Mutating an antibody Fv against a PD-(D/E)XK nuclease superfamily protein

The target is a PD-(D/E)XK nuclease superfamily protein from Fervidobacterium, possibly a single domain of it, and its residues appear without a prefix: MISGILFGSGVYHEIEKEVSGGIIDILIENNGVAYIIELKVDKSAKEALEQIKERRYYEGFTSKKCYLIGVSIDSRLKNIKEWTYEVIEAK

The starting Fv has heavy (H:) and light (L:) chains, each numbered sequentially: VH: EVQLVESGGGLVQPGGSLRLSCAASGFNFLFFAIHWVRQAPGKGLEWVASIIPIFGLTSYADSVKGRFTISADTSKNTAYLQMNSLRAEDTAVYYCARDDIFDDPEDRPYWGQGTLVTVSS VL: DIQMTQSPSSLSASVGDRVTITCRASQSIDDDLAWYQQKPGKAPKLLIYSASYLDSGVPSRFSGSRSGTDFTLTISSLQPEDFATYYCQQSRKQPLPTSTFGQGTKVEIK

A model of the two together, with the target as the first chain:
Amino acid sequence: MISGILFGSGVYHEIEKEVSGGIIDILIENNGVAYIIELKVDKSAKEALEQIKERRYYEGFTSKKCYLIGVSIDSRLKNIKEWTYEVIEAK
Amino acid sequence: EVQLVESGGGLVQPGGSLRLSCAASGFNFLFFAIHWVRQAPGKGLEWVASIIPIFGLTSYADSVKGRFTISADTSKNTAYLQMNSLRAEDTAVYYCARDDIFDDPEDRPYWGQGTLVTVSS
Amino acid sequence: DIQMTQSPSSLSASVGDRVTITCRASQSIDDDLAWYQQKPGKAPKLLIYSASYLDSGVPSRFSGSRSGTDFTLTISSLQPEDFATYYCQQSRKQPLPTSTFGQGTKVEIK
Repeated sequence: MISGILFGSGVYHEIEKEVSGGIIDILIENNGVAYIIELKVDKSAKEALEQIKERRYYEGFTSKKCYLIGVSIDSRLKNIKEWTYEVIEAK
Repeated sequence: EVQLVESGGGLVQPGGSLRLSCAASGFNFLFFAIHWVRQAPGKGLEWVASIIPIFGLTSYADSVKGRFTISADTSKNTAYLQMNSLRAEDTAVYYCARDDIFDDPEDRPYWGQGTLVTVSS
Repeated sequence: DIQMTQSPSSLSASVGDRVTITCRASQSIDDDLAWYQQKPGKAPKLLIYSASYLDSGVPSRFSGSRSGTDFTLTISSLQPEDFATYYCQQSRKQPLPTSTFGQGTKVEIK
């Protein structure tokens, strides 16, 4: 899945990254941009995105442009069903 | 410099198979959508299939569902279109194109030059 | 699925004319629309992306605009090299990646 793809790519990433608001499922940092990914099984991508926003996982990254990314996984297909995102510009 | 190079086109018999490649360079392949688009002789542009490599997320036009499979190999920065059960109406020039998944205006779309697939007895 | 309704399917015009081509999306696509020019025997050429951004090297007589789900390509003063077929393309990536095209508009000499 995403973690296997990231290992094959060589892109800097962290799995289950601890931050003040909780645990980020996947954090990617590339070219001065942070990507904060939350995965939900059999829930909407919007619900995953809203968790990132509610728990403010991005607060430690405000010096960078941040993409907040919600991903929905279909448990029957064991595959990604949908995704959504928001951007927070660097301060 | 952003480049997309298609390859693998050729002549194939109806019912046969062919695999197209789209080799990408000059950008981070993971954060883009890759589209296959085709144009039959004298016809308009037709979307075929898409993938977002970081998610492995795919979609297909109804005309190719069950016959074509899009995939990506991130270690090679390359997308593929496996075409099975080919028909005469699949004859076309096949283009690959990249598209930004975050709709950043600085990440304009790019197209390759295309590869010709001819399905004929 | 997102449907793109492009109009007109063809038009006749003279050099110097103002030409307007429209595409309507069946649902909101924000600014995820591109315009392409294609001449016979050639690959499509990008003119405009993100609804209104002119691609490098494209003459300033080309412009794109959006009003809701209606998108317009305008050629302010048609030139001999502008007789071609024009396509709009939507490319929403959410929830799933798609990329659908209008049927095209052939611009011909009057």

However plausible they look, all structures and binding effects here are computed, not measured.

Q: Is the H:L30I, H:F102Y variant predicted to bind better or worse than the starting sequence?

A: Worse. In CDR-H1, H:Leu30 grazes Ile5, Leu6, Ser9 and Val11, whereas isoleucine rests against Ser9. In CDR-H3, tyrosine keeps the contacts of H:Phe102 with Tyr35, Tyr67, Ile69, Trp83 and Tyr85, but the backbone hydrogen bond to Tyr85 passes to H:Asp103. The added hydroxyl may suit this hydrophobic patch poorly, though either mutation could be responsible.

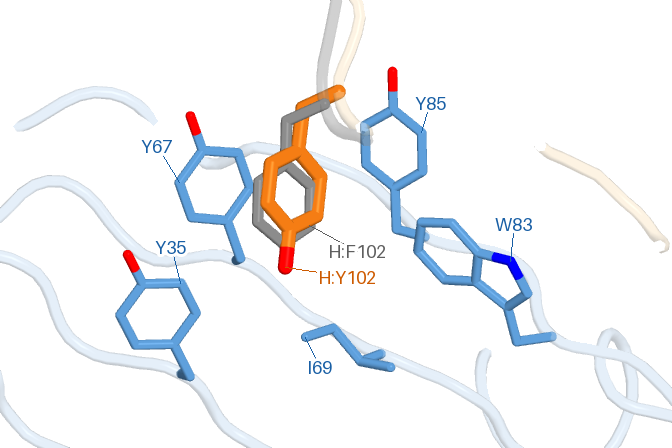
H:F102Y with Tyr35, Tyr67, Ile69, Trp83 and Tyr85, showing the old side chain in gray, the new in orange and the target's residues in blue. Only one of the repeated predictions is pictured each time, with dashes for its possible hydrogen bonds; a bond that most other predictions lack is treated as absent in the text.

Q: Do H:I101M and L:Q94I improve the modelled fit to the target?

A: Yes, predicted binding improves. H:Met101 in CDR-H3 lies against Trp83, as isoleucine did. In CDR-L3, L:Ile94 retains glutamine's contacts with Trp83 and Tyr85 and adds Thr84. A nonpolar side chain plausibly suits this aromatic stretch of strand better than an amide, although the two effects are not separated. This variant becomes the parent sequence.

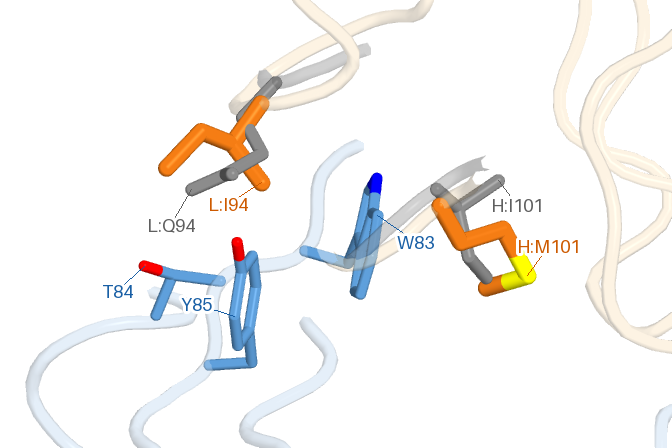
L:Q94I and H:I101M beside Trp83, Thr84 and Tyr85.

Q: Is the H:L30R, H:D103P variant predicted to be the better binder?

A: No, it is predicted to be far worse, and it cannot be placed reliably on the target. Arginine brings a charge to where H:Leu30 skims the helix, while proline removes the CDR-H3 aspartate that hydrogen-bonds to Tyr85 and constrains the backbone. Either could be disruptive.

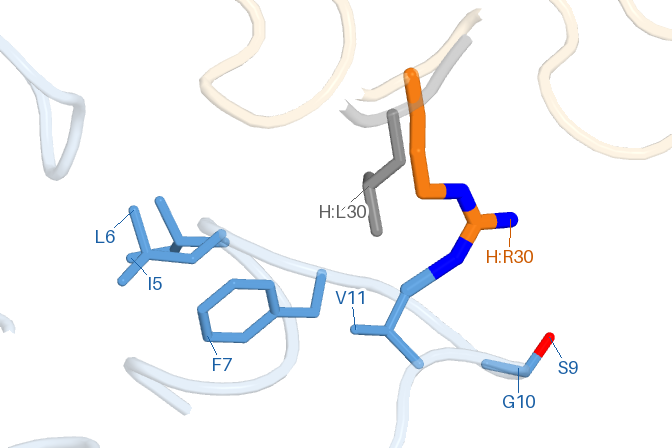
H:L30R near Ile5, Leu6, Phe7, Ser9, Gly10 and Val11.

Q: Which way does predicted binding move with H:F55H and H:D104E?

A: Downward. H:Phe55 in CDR-H2 sits among Ile2, Ile69, Val71, Ile80 and Trp83, and the smaller, more polar histidine loses Ile2 and Ile69. H:Glu104 in CDR-H3 preserves aspartate's salt bridge to Lys65 and adds a hydrogen bond to Tyr67. That bond apparently cannot offset a poorer match to the hydrophobic cluster.

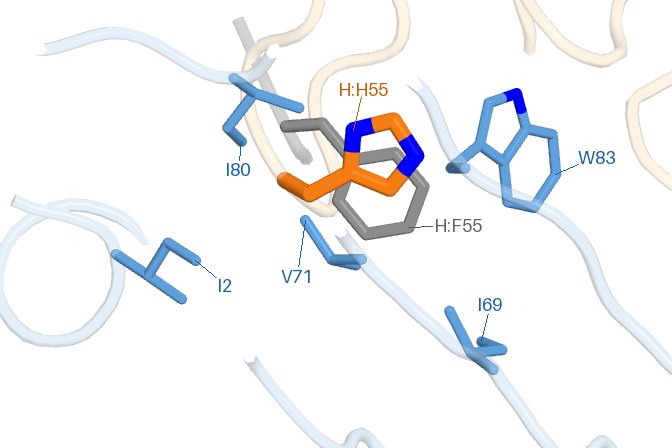
H:F55H among Ile2, Ile69, Val71, Ile80 and Trp83.

Q: Are H:I54V and H:M101V expected to help binding, hinder it, or neither?

A: They are a large predicted hindrance. H:Ile54 in CDR-H2 leans on Leu6, but valine only brushes Ile2 and Ile28. H:Val101 still meets Trp83. H:Phe55 also loses Ile2, and framework residue H:Thr74 loses Ile5, suggesting that shortening these side chains loosens the hold on the helix.

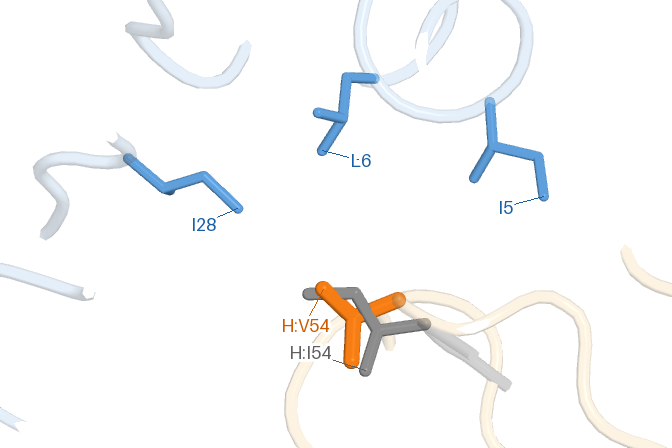
H:I54V near Ile5, Leu6 and Ile28.

Q: Is computed binding worse or better with H:F31E and H:F55A?

A: Much worse. H:Phe31 in CDR-H1 covers Val11, Ile28, Asn30 and Tyr35, while glutamate keeps only Tyr35, to which it hydrogen-bonds. H:Ala55 reaches only Trp83. The antibody shifts on the target, and H:Phe102 loses Tyr35. Removing both rings probably sacrifices too much nonpolar contact.

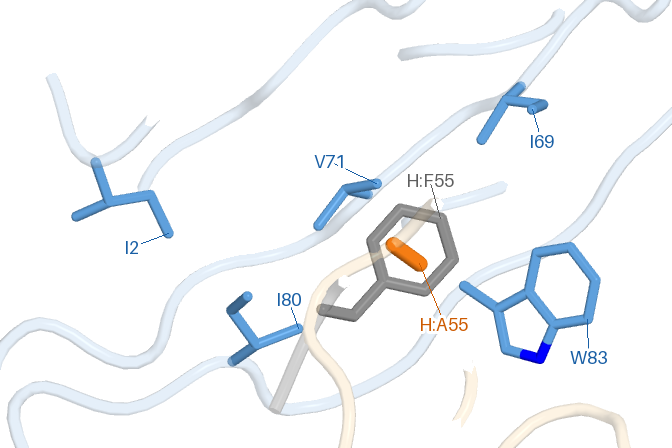
H:F55A with Ile2, Ile69, Val71, Ile80 and Trp83.

Q: Would the H:F31Y, H:F55D variant be predicted to bind better or worse than the parent sequence?

A: Far worse, with no trustworthy binding arrangement. H:Tyr31 adds a hydroxyl to the ring beside Ile28 and Tyr35, and H:Asp55 puts a carboxylate where phenylalanine meets Val71, Ile80 and Trp83. Burying charge is costly, making aspartate the likelier cause.

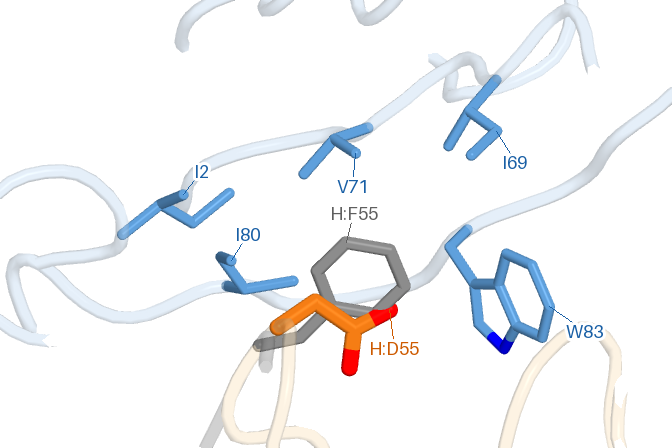
H:F55D laid onto the parent's pose, with Ile2, Ile69, Val71, Ile80 and Trp83.

Q: Do H:L57Y and H:F102Y improve predicted complementarity?

A: No, predicted binding worsens sharply, and the antibody's position becomes uncertain. H:Leu57 in CDR-H2 lies against Ile80 and Trp83, where tyrosine would be bulkier and more polar. H:F102Y again accompanies a decline, which hints that its hydroxyl is unwelcome without isolating it.

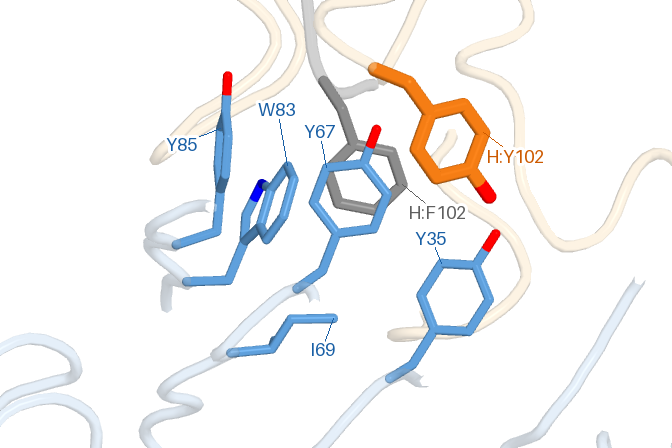
H:F102Y laid onto the parent's pose, with Tyr35, Tyr67, Ile69, Trp83 and Tyr85.

Q: Is the H:E106K, L:L96K variant predicted to bind more strongly?

A: Yes, it is predicted better. Neither glutamate nor lysine at H:106 in CDR-H3 makes a lasting target contact, and L:Lys96 in CDR-L3 only grazes Lys81, as leucine did. H:Thr74 even loses Ile5, so the contacts do not explain the gain. Both mutations join the parent sequence.

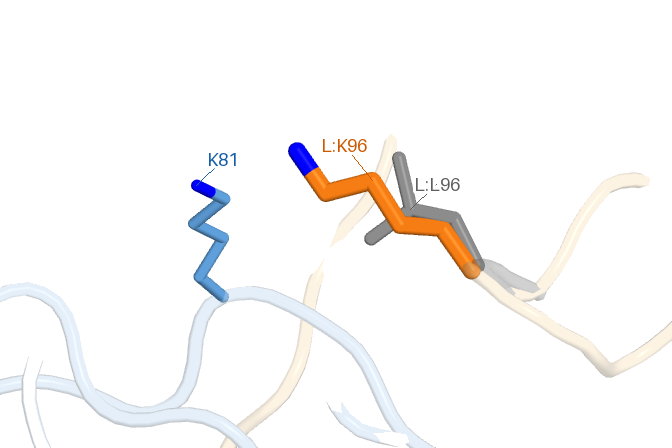
L:L96K near Lys81.

Q: In which direction do H:F55M and H:M101F move computed binding?

A: Steeply downward, leaving no dependable model of the complex. Methionine replaces the rigid H:Phe55 ring, which contacts Ile2, Val71, Ile80 and Trp83, with a flexible chain. Phenylalanine at H:101 may crowd Trp83. Both are hydrophobic, so shape probably matters too.

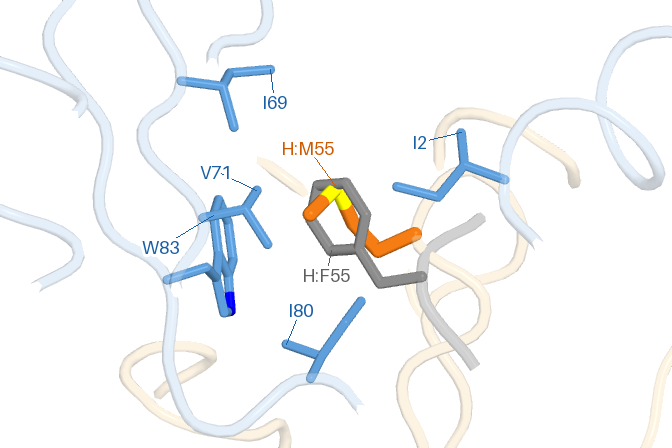
H:F55M with Ile2, Ile69, Val71, Ile80 and Trp83.

Q: What is the predicted verdict on H:L30R with H:I54A: help, hindrance or neither?

A: A major hindrance. H:Arg30 goes beyond leucine's glancing contacts, hydrogen-bonding to the Phe7 backbone and resting on Val11. However, H:Ala54 only skims Ile5 and Leu6, H:Phe31 loses Val11 and Asn30, and H:Phe55 loses Ile2. As with valine, a smaller residue at H:54 may leave the helix poorly supported.

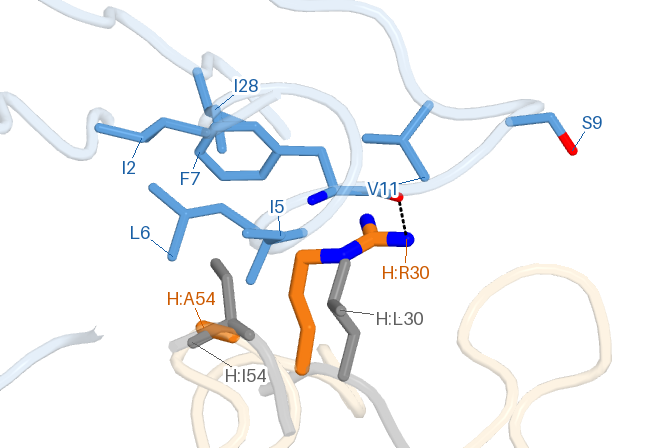
H:L30R and H:I54A with Ile2, Ile5, Leu6, Phe7, Ser9, Val11 and Ile28.

Q: Is predicted binding worse or better with H:L30G and H:D103M?

A: Worse. Glycine gives up the light contacts of H:Leu30 around the helix, and methionine trades the hydrogen bond from H:Asp103 to Tyr85 for a faint touch. Neighbors gain contacts with Ile5 and Leu6, but these apparently do not compensate.

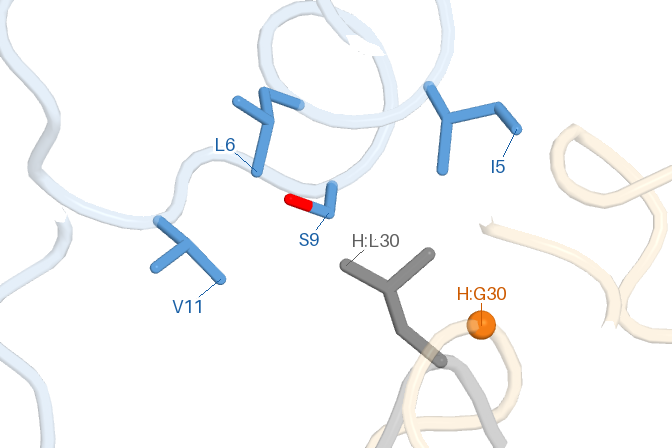
H:L30G near Ile5, Leu6, Ser9 and Val11.

Q: Would the H:F55L, H:F102Q variant be expected to bind better or worse than the parent sequence?

A: Far worse. H:Leu55 keeps Trp83 but loses Ile2, Val71 and Ile80. H:Gln102 hydrogen-bonds to Tyr67 and contacts Tyr85 and Val87, but gives up Tyr35, Ile69 and Trp83. A polar amide seems a poor substitute for a ring spanning these strands.

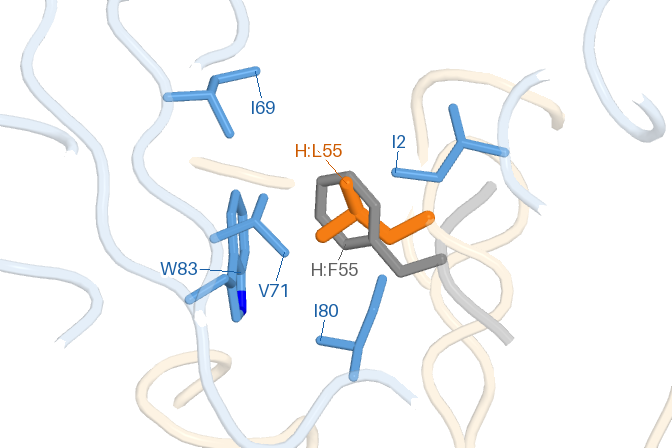
H:F55L with Ile2, Ile69, Val71, Ile80 and Trp83.

Q: Do H:F55L and L:I94V improve the modelled fit?

A: No, predicted binding is about the same, so the parent sequence stays. H:Leu55 again keeps only Trp83, while L:Val94 retains isoleucine's contacts with Trp83, Thr84 and Tyr85. Gains elsewhere may compensate: H:Leu30 meets Val11, H:Ile54 meets Ile28, and H:Thr74 hydrogen-bonds to the Ile5 backbone. Since leucine is tolerated here, H:F102Q probably caused most of the previous drop.

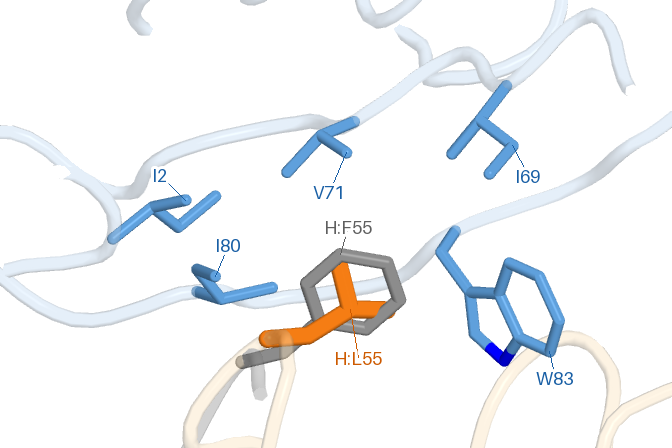
H:F55L beside Ile2, Ile69, Val71, Ile80 and Trp83.

Q: Is the H:I34F, H:D107N variant predicted to be the better binder?

A: Yes, it is predicted better. Neither H:34 in CDR-H1 nor H:107 in CDR-H3 steadily contacts the target, before or after. H:Thr74 regains Ile5 and H:Phe31 loses Val11, which offers no clear explanation. An indirect effect on loop shape is possible. This variant becomes the parent sequence.

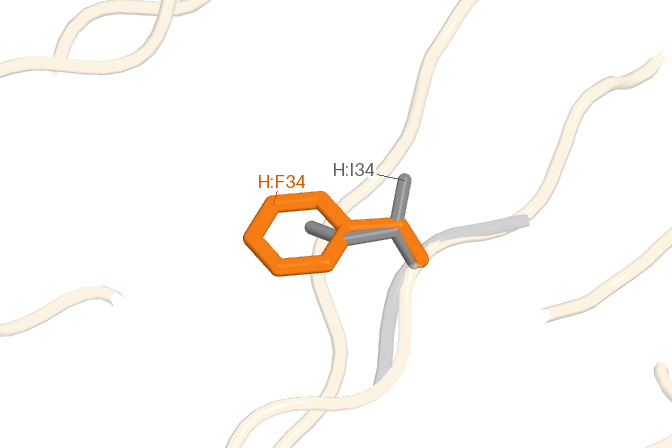
H:I34F, with no target residue close enough to be drawn.

Q: Where does predicted binding go with H:L57F and L:I94T?

A: Downward. H:Phe57 adds Ile80 and Glu82 to leucine's contacts with Lys81 and Trp83, and L:Thr94 still meets Trp83, Thr84 and Tyr85, though H:Thr74 loses Ile5. Threonine may be too polar where the similarly shaped valine was tolerated, or the ring at H:57 may fit awkwardly despite touching more.

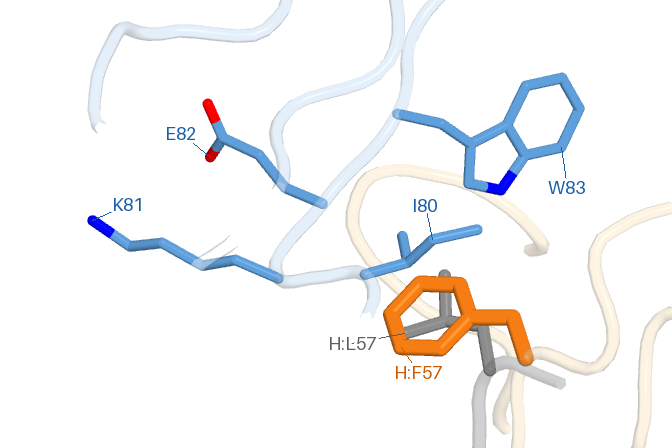
H:L57F with Ile80, Lys81, Glu82 and Trp83.

Q: Are H:P53V and H:F102G a predicted help, a hindrance, or neither?

A: A severe hindrance. Valine at H:53 in CDR-H2 just brushes Ile5, as proline did. H:Gly102 loses Tyr35, Tyr67, Ile69, Trp83 and the backbone hydrogen bond to Tyr85, which it now merely grazes. The vacated aromatic site is the likely cause, though replacing proline could also alter its loop.

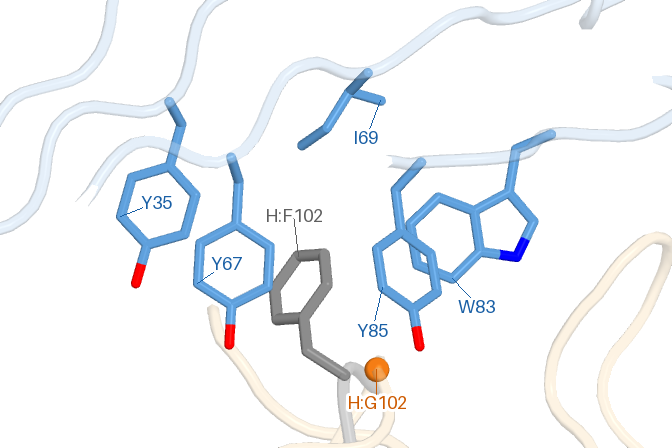
H:F102G with Tyr35, Tyr67, Ile69, Trp83 and Tyr85.

Q: Is modelled binding worse or better with H:F31Y and H:F55S?

A: Much worse, and no reliable placement emerges. Small, polar serine is unlikely to replace H:Phe55 against Ile2, Val71, Ile80 and Trp83. The effect of tyrosine beside Ile28 and Tyr35 remains unclear, because H:31 only ever changes together with H:55.

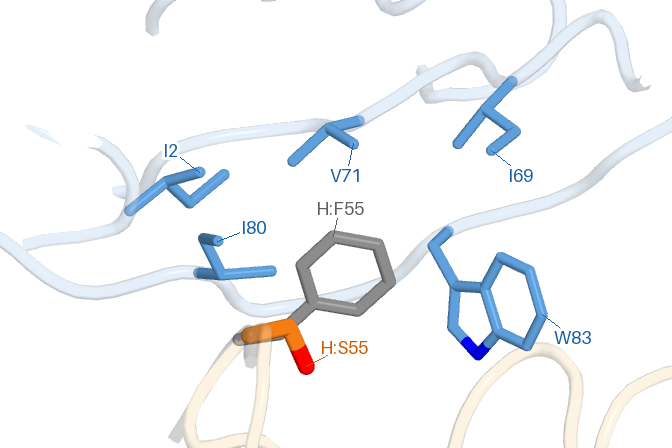
H:F55S laid onto the parent's pose, with Ile2, Ile69, Val71, Ile80 and Trp83.

The best design overall carries H:I34F, H:I101M, H:E106K, H:D107N, L:Q94I and L:L96K. It has a confidently modelled interface and is predicted to bind far better than the start.

Its sequence is: VH: EVQLVESGGGLVQPGGSLRLSCAASGFNFLFFAFHWVRQAPGKGLEWVASIIPIFGLTSYADSVKGRFTISADTSKNTAYLQMNSLRAEDTAVYYCARDDMFDDPKNRPYWGQGTLVTVSS VL: DIQMTQSPSSLSASVGDRVTITCRASQSIDDDLAWYQQKPGKAPKLLIYSASYLDSGVPSRFSGSRSGTDFTLTISSLQPEDFATYYCQQSRKIPKPTSTFGQGTKVEIK

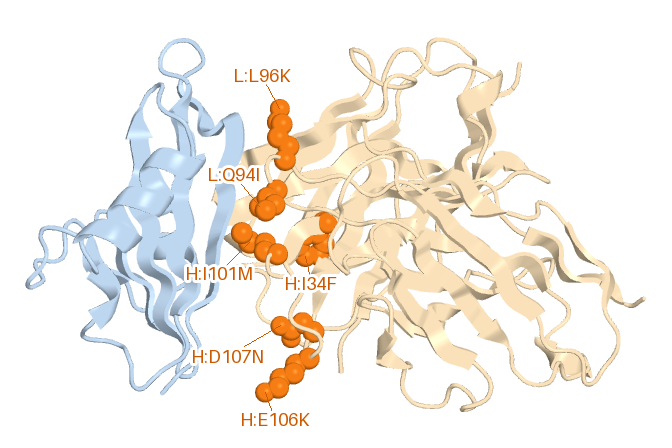
The whole final complex, with the target in pale blue, the binder in pale orange and side chains that differ from the start as orange spheres.

The predictions favor broad hydrophobic coverage of the target's strands around Trp83, extending to the helix. They most clearly favor phenylalanine at H:102, against Tyr35, Tyr67, Ile69, Trp83 and Tyr85. Phenylalanine is also the safest choice at H:55, against Ile2, Val71, Ile80 and Trp83, although leucine is tolerated in one pairing. Around them, the favored residues are H:Phe31 over Ile28 and Tyr35, H:Leu30 and H:Ile54 near the helix, H:Ile52, H:Leu57 and H:Met101 on Trp83, and a branched nonpolar residue at L:94 along Trp83 to Tyr85.

Polar support comes from the H:Asp104 salt bridge to Lys65 and from backbone hydrogen bonds linking H:Phe102 to Tyr85, and L:Lys93 and L:Pro95 to Trp83. The predictions also favor H:Lys106 with L:Lys96 and H:Phe34 with H:Asn107, for reasons the contacts do not reveal.

With the caution that every mutation comes in a pair, the predictions argue against tiny or polar residues at H:55 and H:102, shortening H:Ile54, aromatic rings at H:57, and trading hydrophobic coverage for a new hydrogen bond.